Target sequence, a Knr4/Smi1-like domain-containing protein from Vibrio: MISSLSRLYQLNQGVSTKVLRNSVNELPFPLHPSYIELLLISNGLYSEDSLALLEIEVLKSRNDDYEVQIYLPNYVMIGDNGGGVALLMKEGDECLYEVDMGVMDEESMHKSADNLHQFLIELKGKTLDFRE

Starting sequence, an 87-residue minibinder: MGRRGRRRRERRERIRRRALFLIRDYIRYIRAVIESGGLRRPKMRRQVREILEKIEELMEKYPELAEEISEPAEETLREARELLRRL

A model of the two together, with the target as the first chain:
């Protein structure tokens, strides 16, 4: 996992289990286990193609900035593609979704991938608008 | 004020609030591209030009947002435009 990710992305140091547990307990929304697993590997990440997944320290404030939980209850924005498309996950669903950040509504939402592994590794972090 | 007028004002304010955060996010992305040397790649130059256009459109629609952009963010925009002119 780490070696595959490091070939595609700029990685950060993973969040320690203790810090992550404390951070998750303080959040007003649950995180999907696959995103938690990613945070243990890398606290956020960035690609040359402009994908940016959020560090745990800014997760709440970034979701608050876009009012995600107000307009898309049960969803959490975990990053964006640098071009105005948010990446979202929800509790109980391993799929990755994408939505227009300016509108942030379910009508503009599309499934991006079956799971984070598919998105990051097989699809190389590309949102739908960058796929052929 | 009627229900329709209140809803229209609330939607406008929502879009305006998001416009500021979108502009800040776009500028952060541009800074990351500059610092990684990404503007030497034609694909990245094209993407940054498109993002600069999006910023300009938001600033035209909401001109008051220009006063809410920090000086380092303004410097990022100037640097990006200068680099794109040269490359």

The site on the target comprised a helical stretch bearing Arg62, Asp65, Tyr66 and Tyr71 with the loop residue Glu67, two loops at Asn81–Gly84 and Met101–Asp105, and a patch spanning Tyr46 to Ser50. The starting binder faced it mainly with helix 1, supported by helix 2 and the loop between them. Nothing here was measured: every structure and every effect on binding is a prediction. Each round applied substitutions to the binder and compared the variant with the working design, the best one up to that point.

## Round 1

Met44→His/Lys54→Tyr left the ranking essentially unchanged and was not retained. In helix 2, Tyr54 exchanged the lysine's hydrogen bond to the target's Gly83 backbone for packing against Gly83 and Gly84 and a hydrogen bond to Asp100. His44 lost a marginal contact with target Glu48. The pose shifted, and gains and losses may have cancelled.

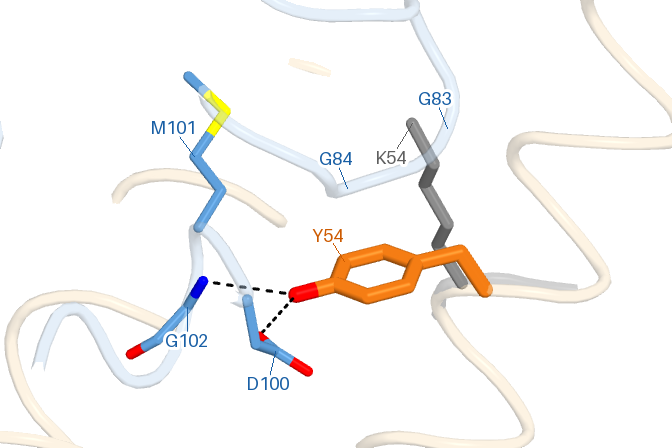
Lys54→Tyr near target Gly83, Gly84 and Asp100, with the old binder overlaid on the new pose (old side chain gray, new orange, target residues blue). Here and below, any dashes link polar atoms that lie close in one sampled model; some don't hold up in repeat predictions, and the text doesn't count them.

## Round 2

Asp25→Tyr/Arg41→Gly ranked worse, and the variant could not be placed reliably on the target. Asp25, in helix 1, had formed a salt bridge with target Arg62 while hydrogen bonding to and lying against Tyr66. The loop residue Arg41 had paired with target Glu48. Neither replacement can form a salt bridge, so either could have been responsible.

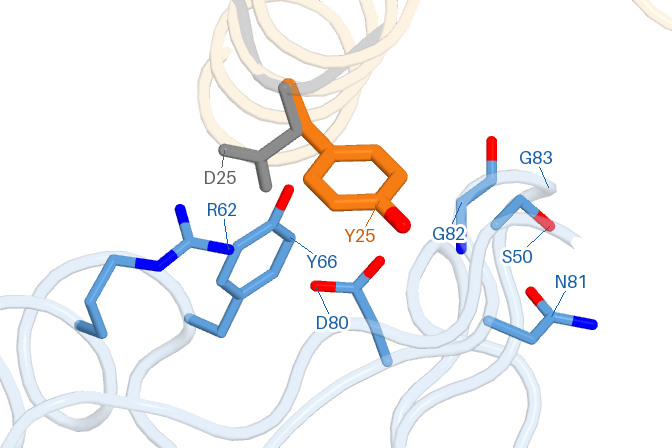
Asp25→Tyr near target Arg62 and Tyr66, with the variant overlaid on the earlier pose.

## Round 3

Leu22→Ala/Asp25→Glu was predicted to impair binding, leaving the binding mode uncertain. Alanine removed most of a helix 1 side chain that had rested against target Tyr66 and Met101. Glutamate kept the charge at position 25, but its extra length may have been a poor fit.

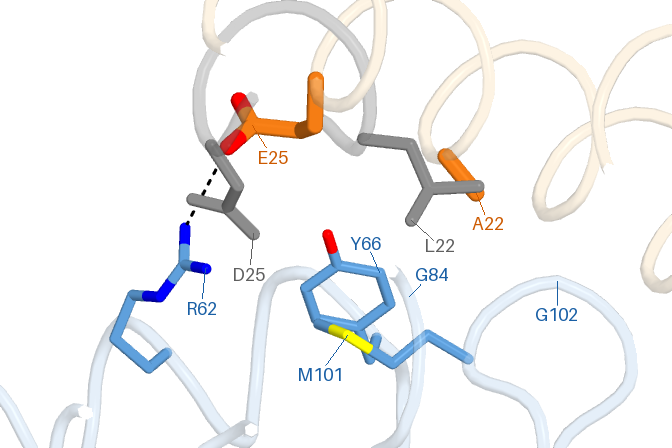
Leu22→Ala/Asp25→Glu with target Arg62, Tyr66 and Met101.

## Round 4

The predicted effect of Tyr29→Leu was negative. The helix 1 tyrosine had lain against target Ser50 and Gly82, and leucine yielded no dependable model of the complex, suggesting that hydrophobicity alone was insufficient here.

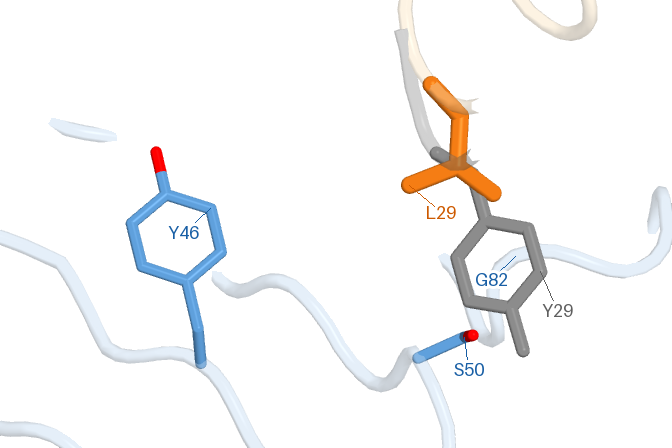
Tyr29→Leu with target Tyr46, Ser50 and Gly82.

## Round 5

Arg14→Trp/Arg17→Asn/Gln47→Met ranked worse, with no trustworthy pose. In helix 1, Arg14 had contacted target Tyr71 and Arg17 had formed a salt bridge with Glu67, whereas Gln47 in helix 2 only grazed the target. Loss of the charge pair and the bulk of tryptophan were both plausible causes.

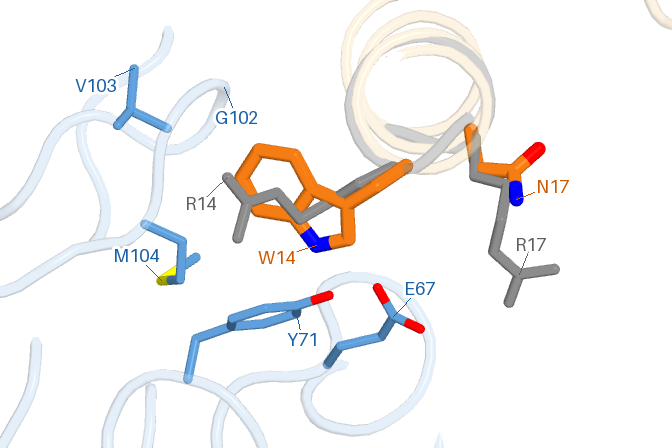
Arg14→Trp/Arg17→Asn near target Glu67 and Tyr71, with the variant overlaid on the earlier pose.

## Round 6

Phe21→Arg/Asp25→Met/Gln47→Ile was predicted to diminish binding, and its placement was unresolved. Phe21, in helix 1, had rested on target Asp65 and Tyr66. Methionine could not reproduce the polar interactions of Asp25, although that substitution was not tested alone.

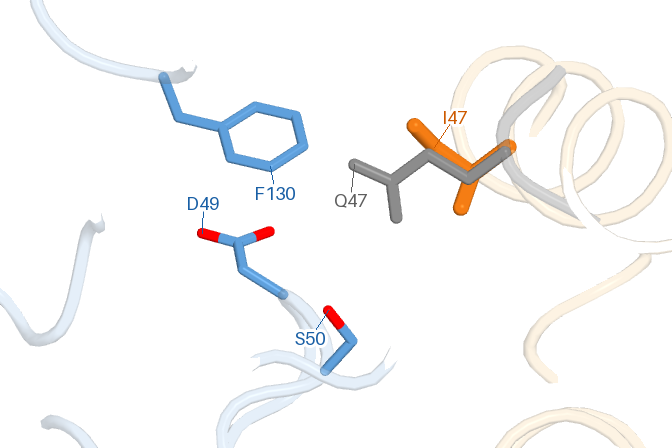
Gln47→Ile near target Asp49, Ser50 and Phe130, with the variant overlaid on the earlier pose.

## Round 7

Arg14→His/Arg18→Leu/Leu87→Gln was predicted to improve binding greatly and became the working design. Arg18, in helix 1, had contacted target Tyr71, Gly102 and Met104 and hydrogen bonded to the backbone of Gly102 and Val103. Leu18 gave up those bonds and nestled among target Tyr66, Gly102, Val103 and Met104, a largely nonpolar surface that plausibly suits leucine better than a charged group.

His14 maintained the contact with target Tyr71, and position 87 stayed clear of the interface. Binder Leu22 lost its packing against target Tyr66, and Tyr29 loosened from Ser50 and Gly82. The gain could not be assigned to a single substitution.

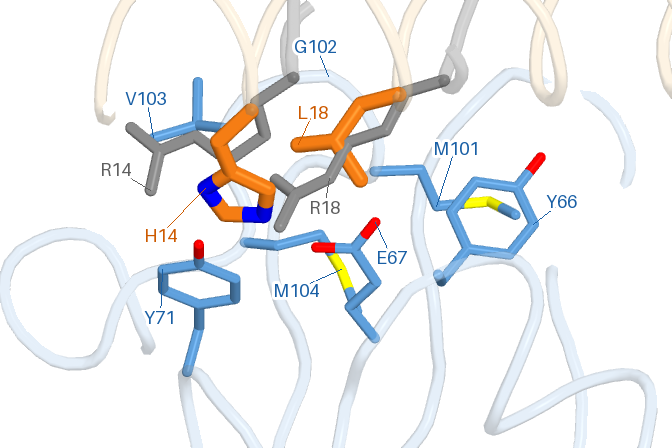
Arg14→His/Arg18→Leu with target Tyr66, Tyr71 and Gly102–Met104.

## Round 8

His14→Arg/Ile51→Lys ranked far worse. Arg14 still met target Tyr71 and added a salt bridge with Asp105, while Lys51 in helix 2 turned a slight contact with target Gly82 into packing and a backbone hydrogen bond. Binder Lys54 lost its bond to target Gly83, but Tyr26 gained bonds to that loop, so the contacts did not explain the decline.

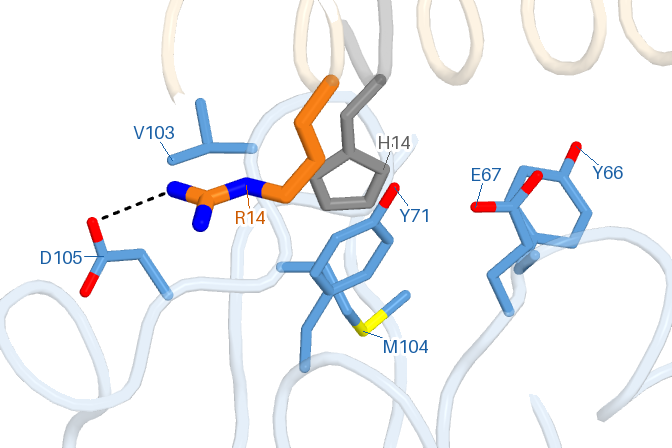
His14→Arg with target Tyr71 and Asp105.

## Round 9

Ile51→Met alone had a strongly negative predicted effect. Both residues merely brushed target Gly82, so the interface offered no explanation. Isoleucine may support the binder's own helix packing, and its loss could also have contributed in round 8.

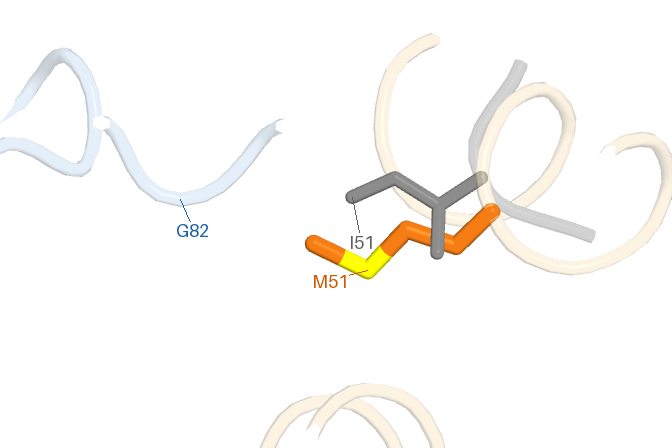
Ile51→Met beside target Gly82.

## Round 10

His14→Ser was predicted to impair binding severely, and no reliable pose emerged. Serine is probably too short to cover the ring of target Tyr71, which both histidine and arginine had reached.

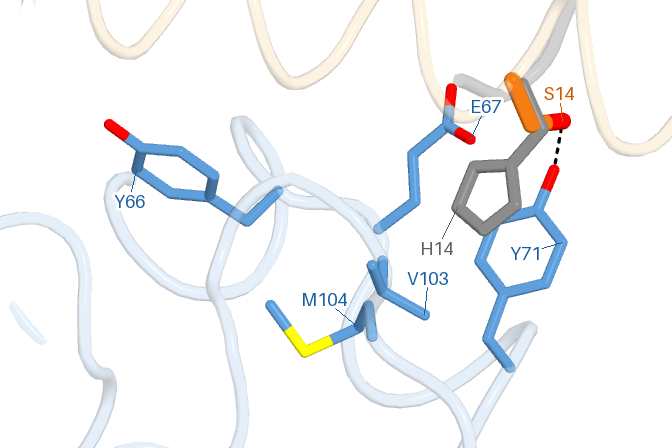
His14→Ser with target Glu67, Tyr71 and Met104.

## Round 11

Arg17→Ile/Tyr26→Leu ranked much worse. Ile17 forfeited the salt bridge with target Glu67. At position 26 in helix 1, leucine reached only target Gly83, where tyrosine had also covered Gly84. Binder Leu18 lost contact with target Gly102, Val103 and Met104, and new interactions from binder His14, Tyr29 and Lys54 apparently did not compensate.

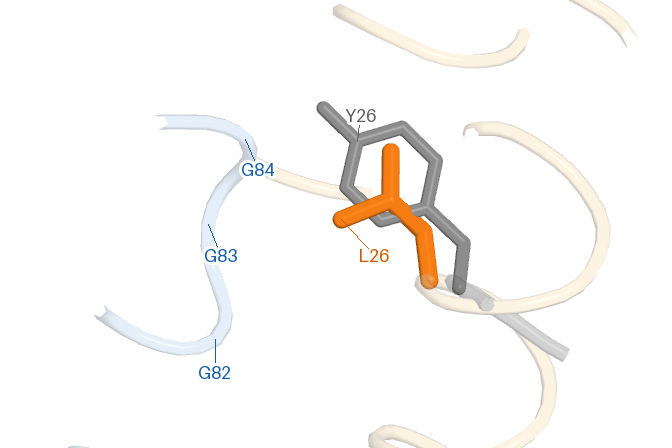
Tyr26→Leu beside target Gly82–Gly84.

## Round 12

Ile15→Leu/Phe21→Asn was predicted to boost binding and was carried forward. Asn21 stayed against target Tyr66 and hydrogen bonded to the Asp65 backbone, so a small amide may suit this partly polar spot better than a phenyl ring. Leu15, in helix 1, only skimmed target Gly102 and Val103, much as isoleucine had skimmed Gly102. Binder Arg41 lost its salt bridge, and Tyr26 and Lys54 rearranged on the target's glycine loop. Neither substitution was isolated.

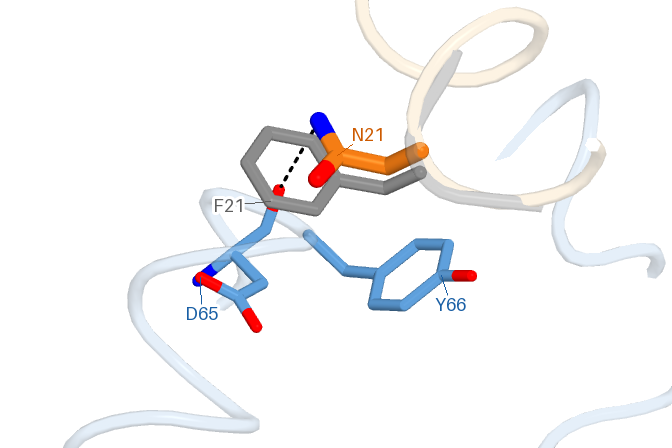
Phe21→Asn with target Asp65 and Tyr66.

## Round 13

Leu18→Phe/Lys43→Val was predicted to diminish binding sharply. Phe18 kept all of leucine's partners and also reached target Glu67 and Tyr71, while Val43 in helix 2 lost the lysine's salt bridge with target Asp49. The missing charge pair, crowding by the larger ring, or both may have outweighed the broader contact.

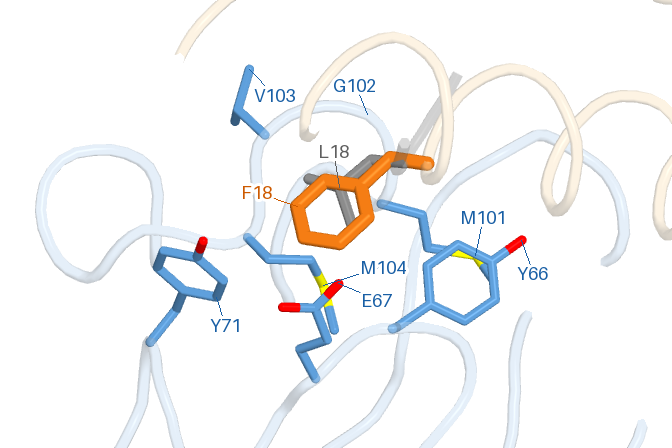
Leu18→Phe among target Tyr66, Glu67, Tyr71 and Met101–Met104.

## Round 14

Tyr29→Val ranked better and entered the working design. By this stage the tyrosine made only a glancing contact with target Ser50, whereas valine settled against Gly82. Binder Tyr26 regained its packing on target Gly84, Lys54 recovered its bond to the Gly83 backbone, and Arg41 paired with Asp49. A short, branched side chain may fit this loop more closely than tyrosine or leucine, although leucine had been tested in a different background.

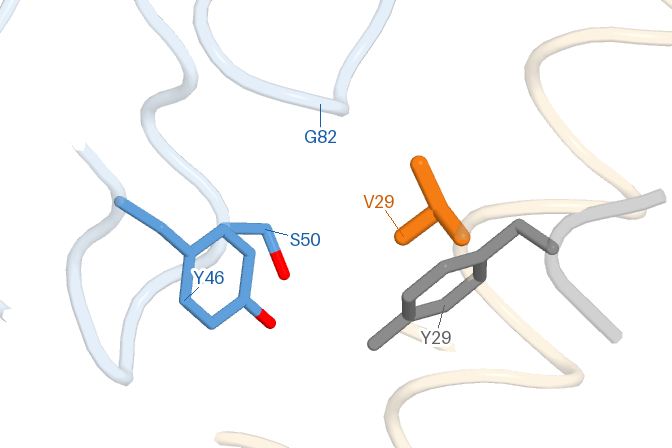
Tyr29→Val with target Tyr46, Ser50 and Gly82.

## Round 15

The predicted effect of Tyr26→Phe was neutral, and tyrosine was kept. Both rings lay against target Gly83 and Gly84, whose lack of side chains leaves backbone exposed to a flat partner. The hydroxyl appeared dispensable.

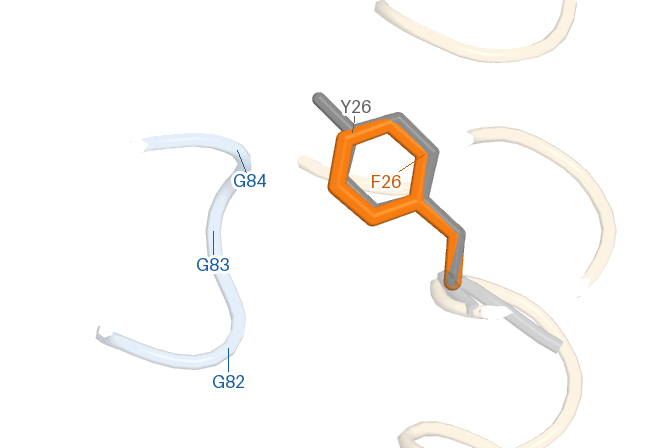
Tyr26→Phe against target Gly82–Gly84.

## Round 16

Tyr26→Phe/Met44→Lys ranked about level with the working design and was not adopted. Phe26 again covered the two target glycines. Lys44 replaced methionine's faint contacts with a hydrogen bond to the target's Glu48 backbone, and binder Gln47 bonded to target Ser50. These gains may have been offset by the loss of the salt bridge from binder Arg41 to target Asp49.

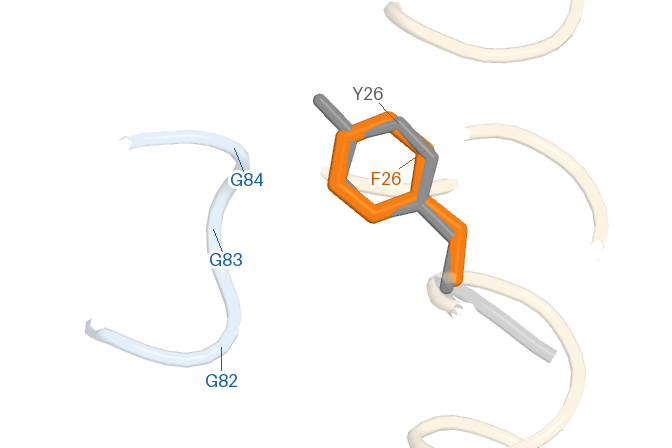
Tyr26→Phe, from the double substitution, beside target Gly82–Gly84.

## Round 17

Lys54→Thr was predicted to impair binding. The hydrogen bond to the target's Gly83 backbone disappeared, and threonine made no lasting contact. Together with the tyrosine tolerated in round 1, this suggested that the position needs enough length to reach the loop.

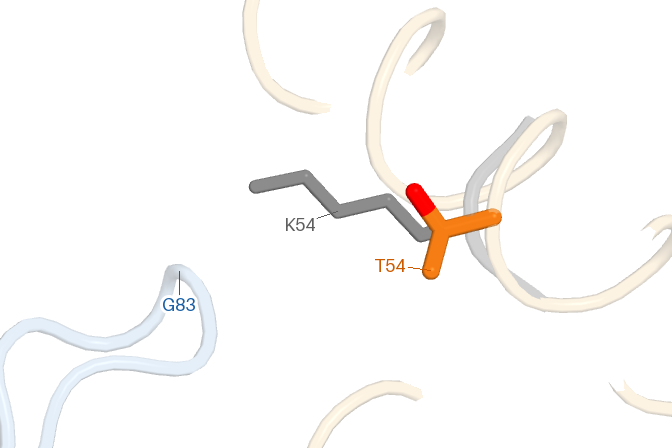
Lys54→Thr near target Gly83.

## Round 18

Arg17→Asp/Leu18→Ile ranked worse. Asp17 put a negative charge beside target Glu67, turning a salt bridge into a likely repulsion. Ile18 retained target Tyr66 and Gly102 but lost Val103 and Met104. Either change could have accounted for the result.

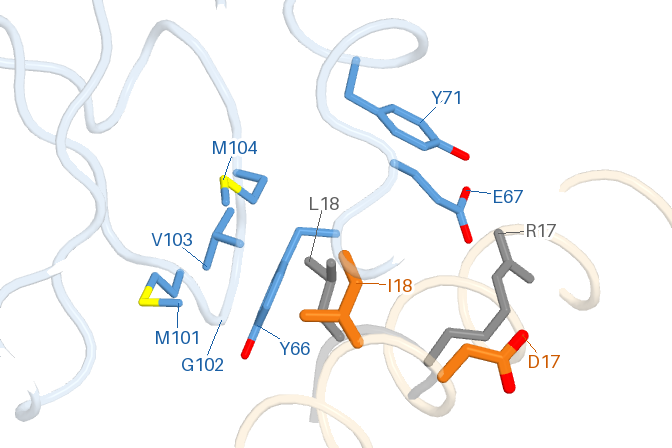
Arg17→Asp/Leu18→Ile with target Tyr66, Glu67 and Gly102–Met104.

## Round 19

Leu18→Met/Met44→Arg/Gln47→Tyr had a negative predicted effect. Met18 gained target Glu67 but lost Val103. Arg44 hydrogen bonded to target Ser50 and the Glu48 backbone, and Tyr47 traded glutamine's bond to the target's Asp49 backbone for packing and hydrogen bonds at Ser50 and Gly82. Binder Val29, Arg41 and Lys54 all lost their contacts, suggesting that the larger helix 2 residues displaced existing interactions.

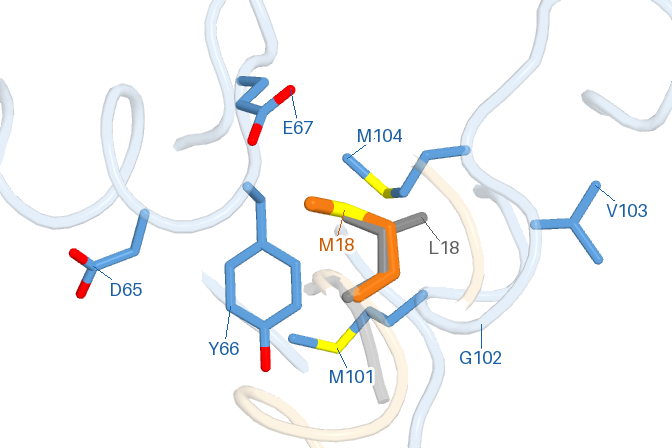
Leu18→Met with target Tyr66, Glu67 and Gly102–Met104.

## Final design

The best design overall came from round 14 and carried Arg14→His/Ile15→Leu/Arg18→Leu/Phe21→Asn/Tyr29→Val/Leu87→Gln. It ranked far better than the starting design, and its interface was predicted with confidence.

Final sequence: MGRRGRRRRERREHLRRLALNLIRDYIRVIRAVIESGGLRRPKMRRQVREILEKIEELMEKYPELAEEISEPAEETLREARELLRRQ

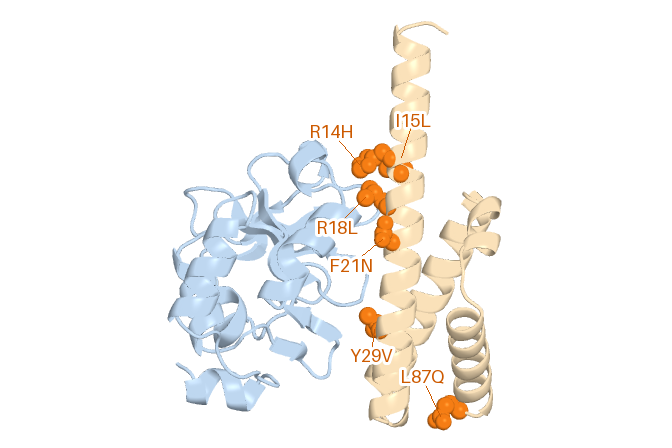
The final complex, with the target pale blue, the binder pale orange and the side chains that differ from the start as orange spheres.

## What the target favored

The predictions favored an interface carried by helix 1 and centered on target Tyr66. The preferred binder had histidine at 14 against target Tyr71, leucine at 18 between Tyr66 and Gly102–Met104, a small amide at 21 near the Asp65 backbone, and leucine at 22 against Met101. The target's Gly82–Gly84 loop was best met by an aromatic ring at binder position 26, valine at 29 and a long side chain such as lysine at 54.

Complementary charges surrounded this core: binder Arg11 paired with target Asp105, Arg17 with Glu67, Asp25 with Arg62, and Arg41 and Lys43 with Asp49. Every variant that replaced Arg17, Asp25, Arg41 or Lys43, or exchanged Leu18, ranked worse, though always with other substitutions present.

Single substitutions argued most directly against serine at 14, leucine at 29, methionine at 51 and threonine at 54. The predictions also favored keeping Ile51 despite its minimal contact with the target, and gave no support to adding contacts for their own sake, since several variants that gained them ranked no better or worse.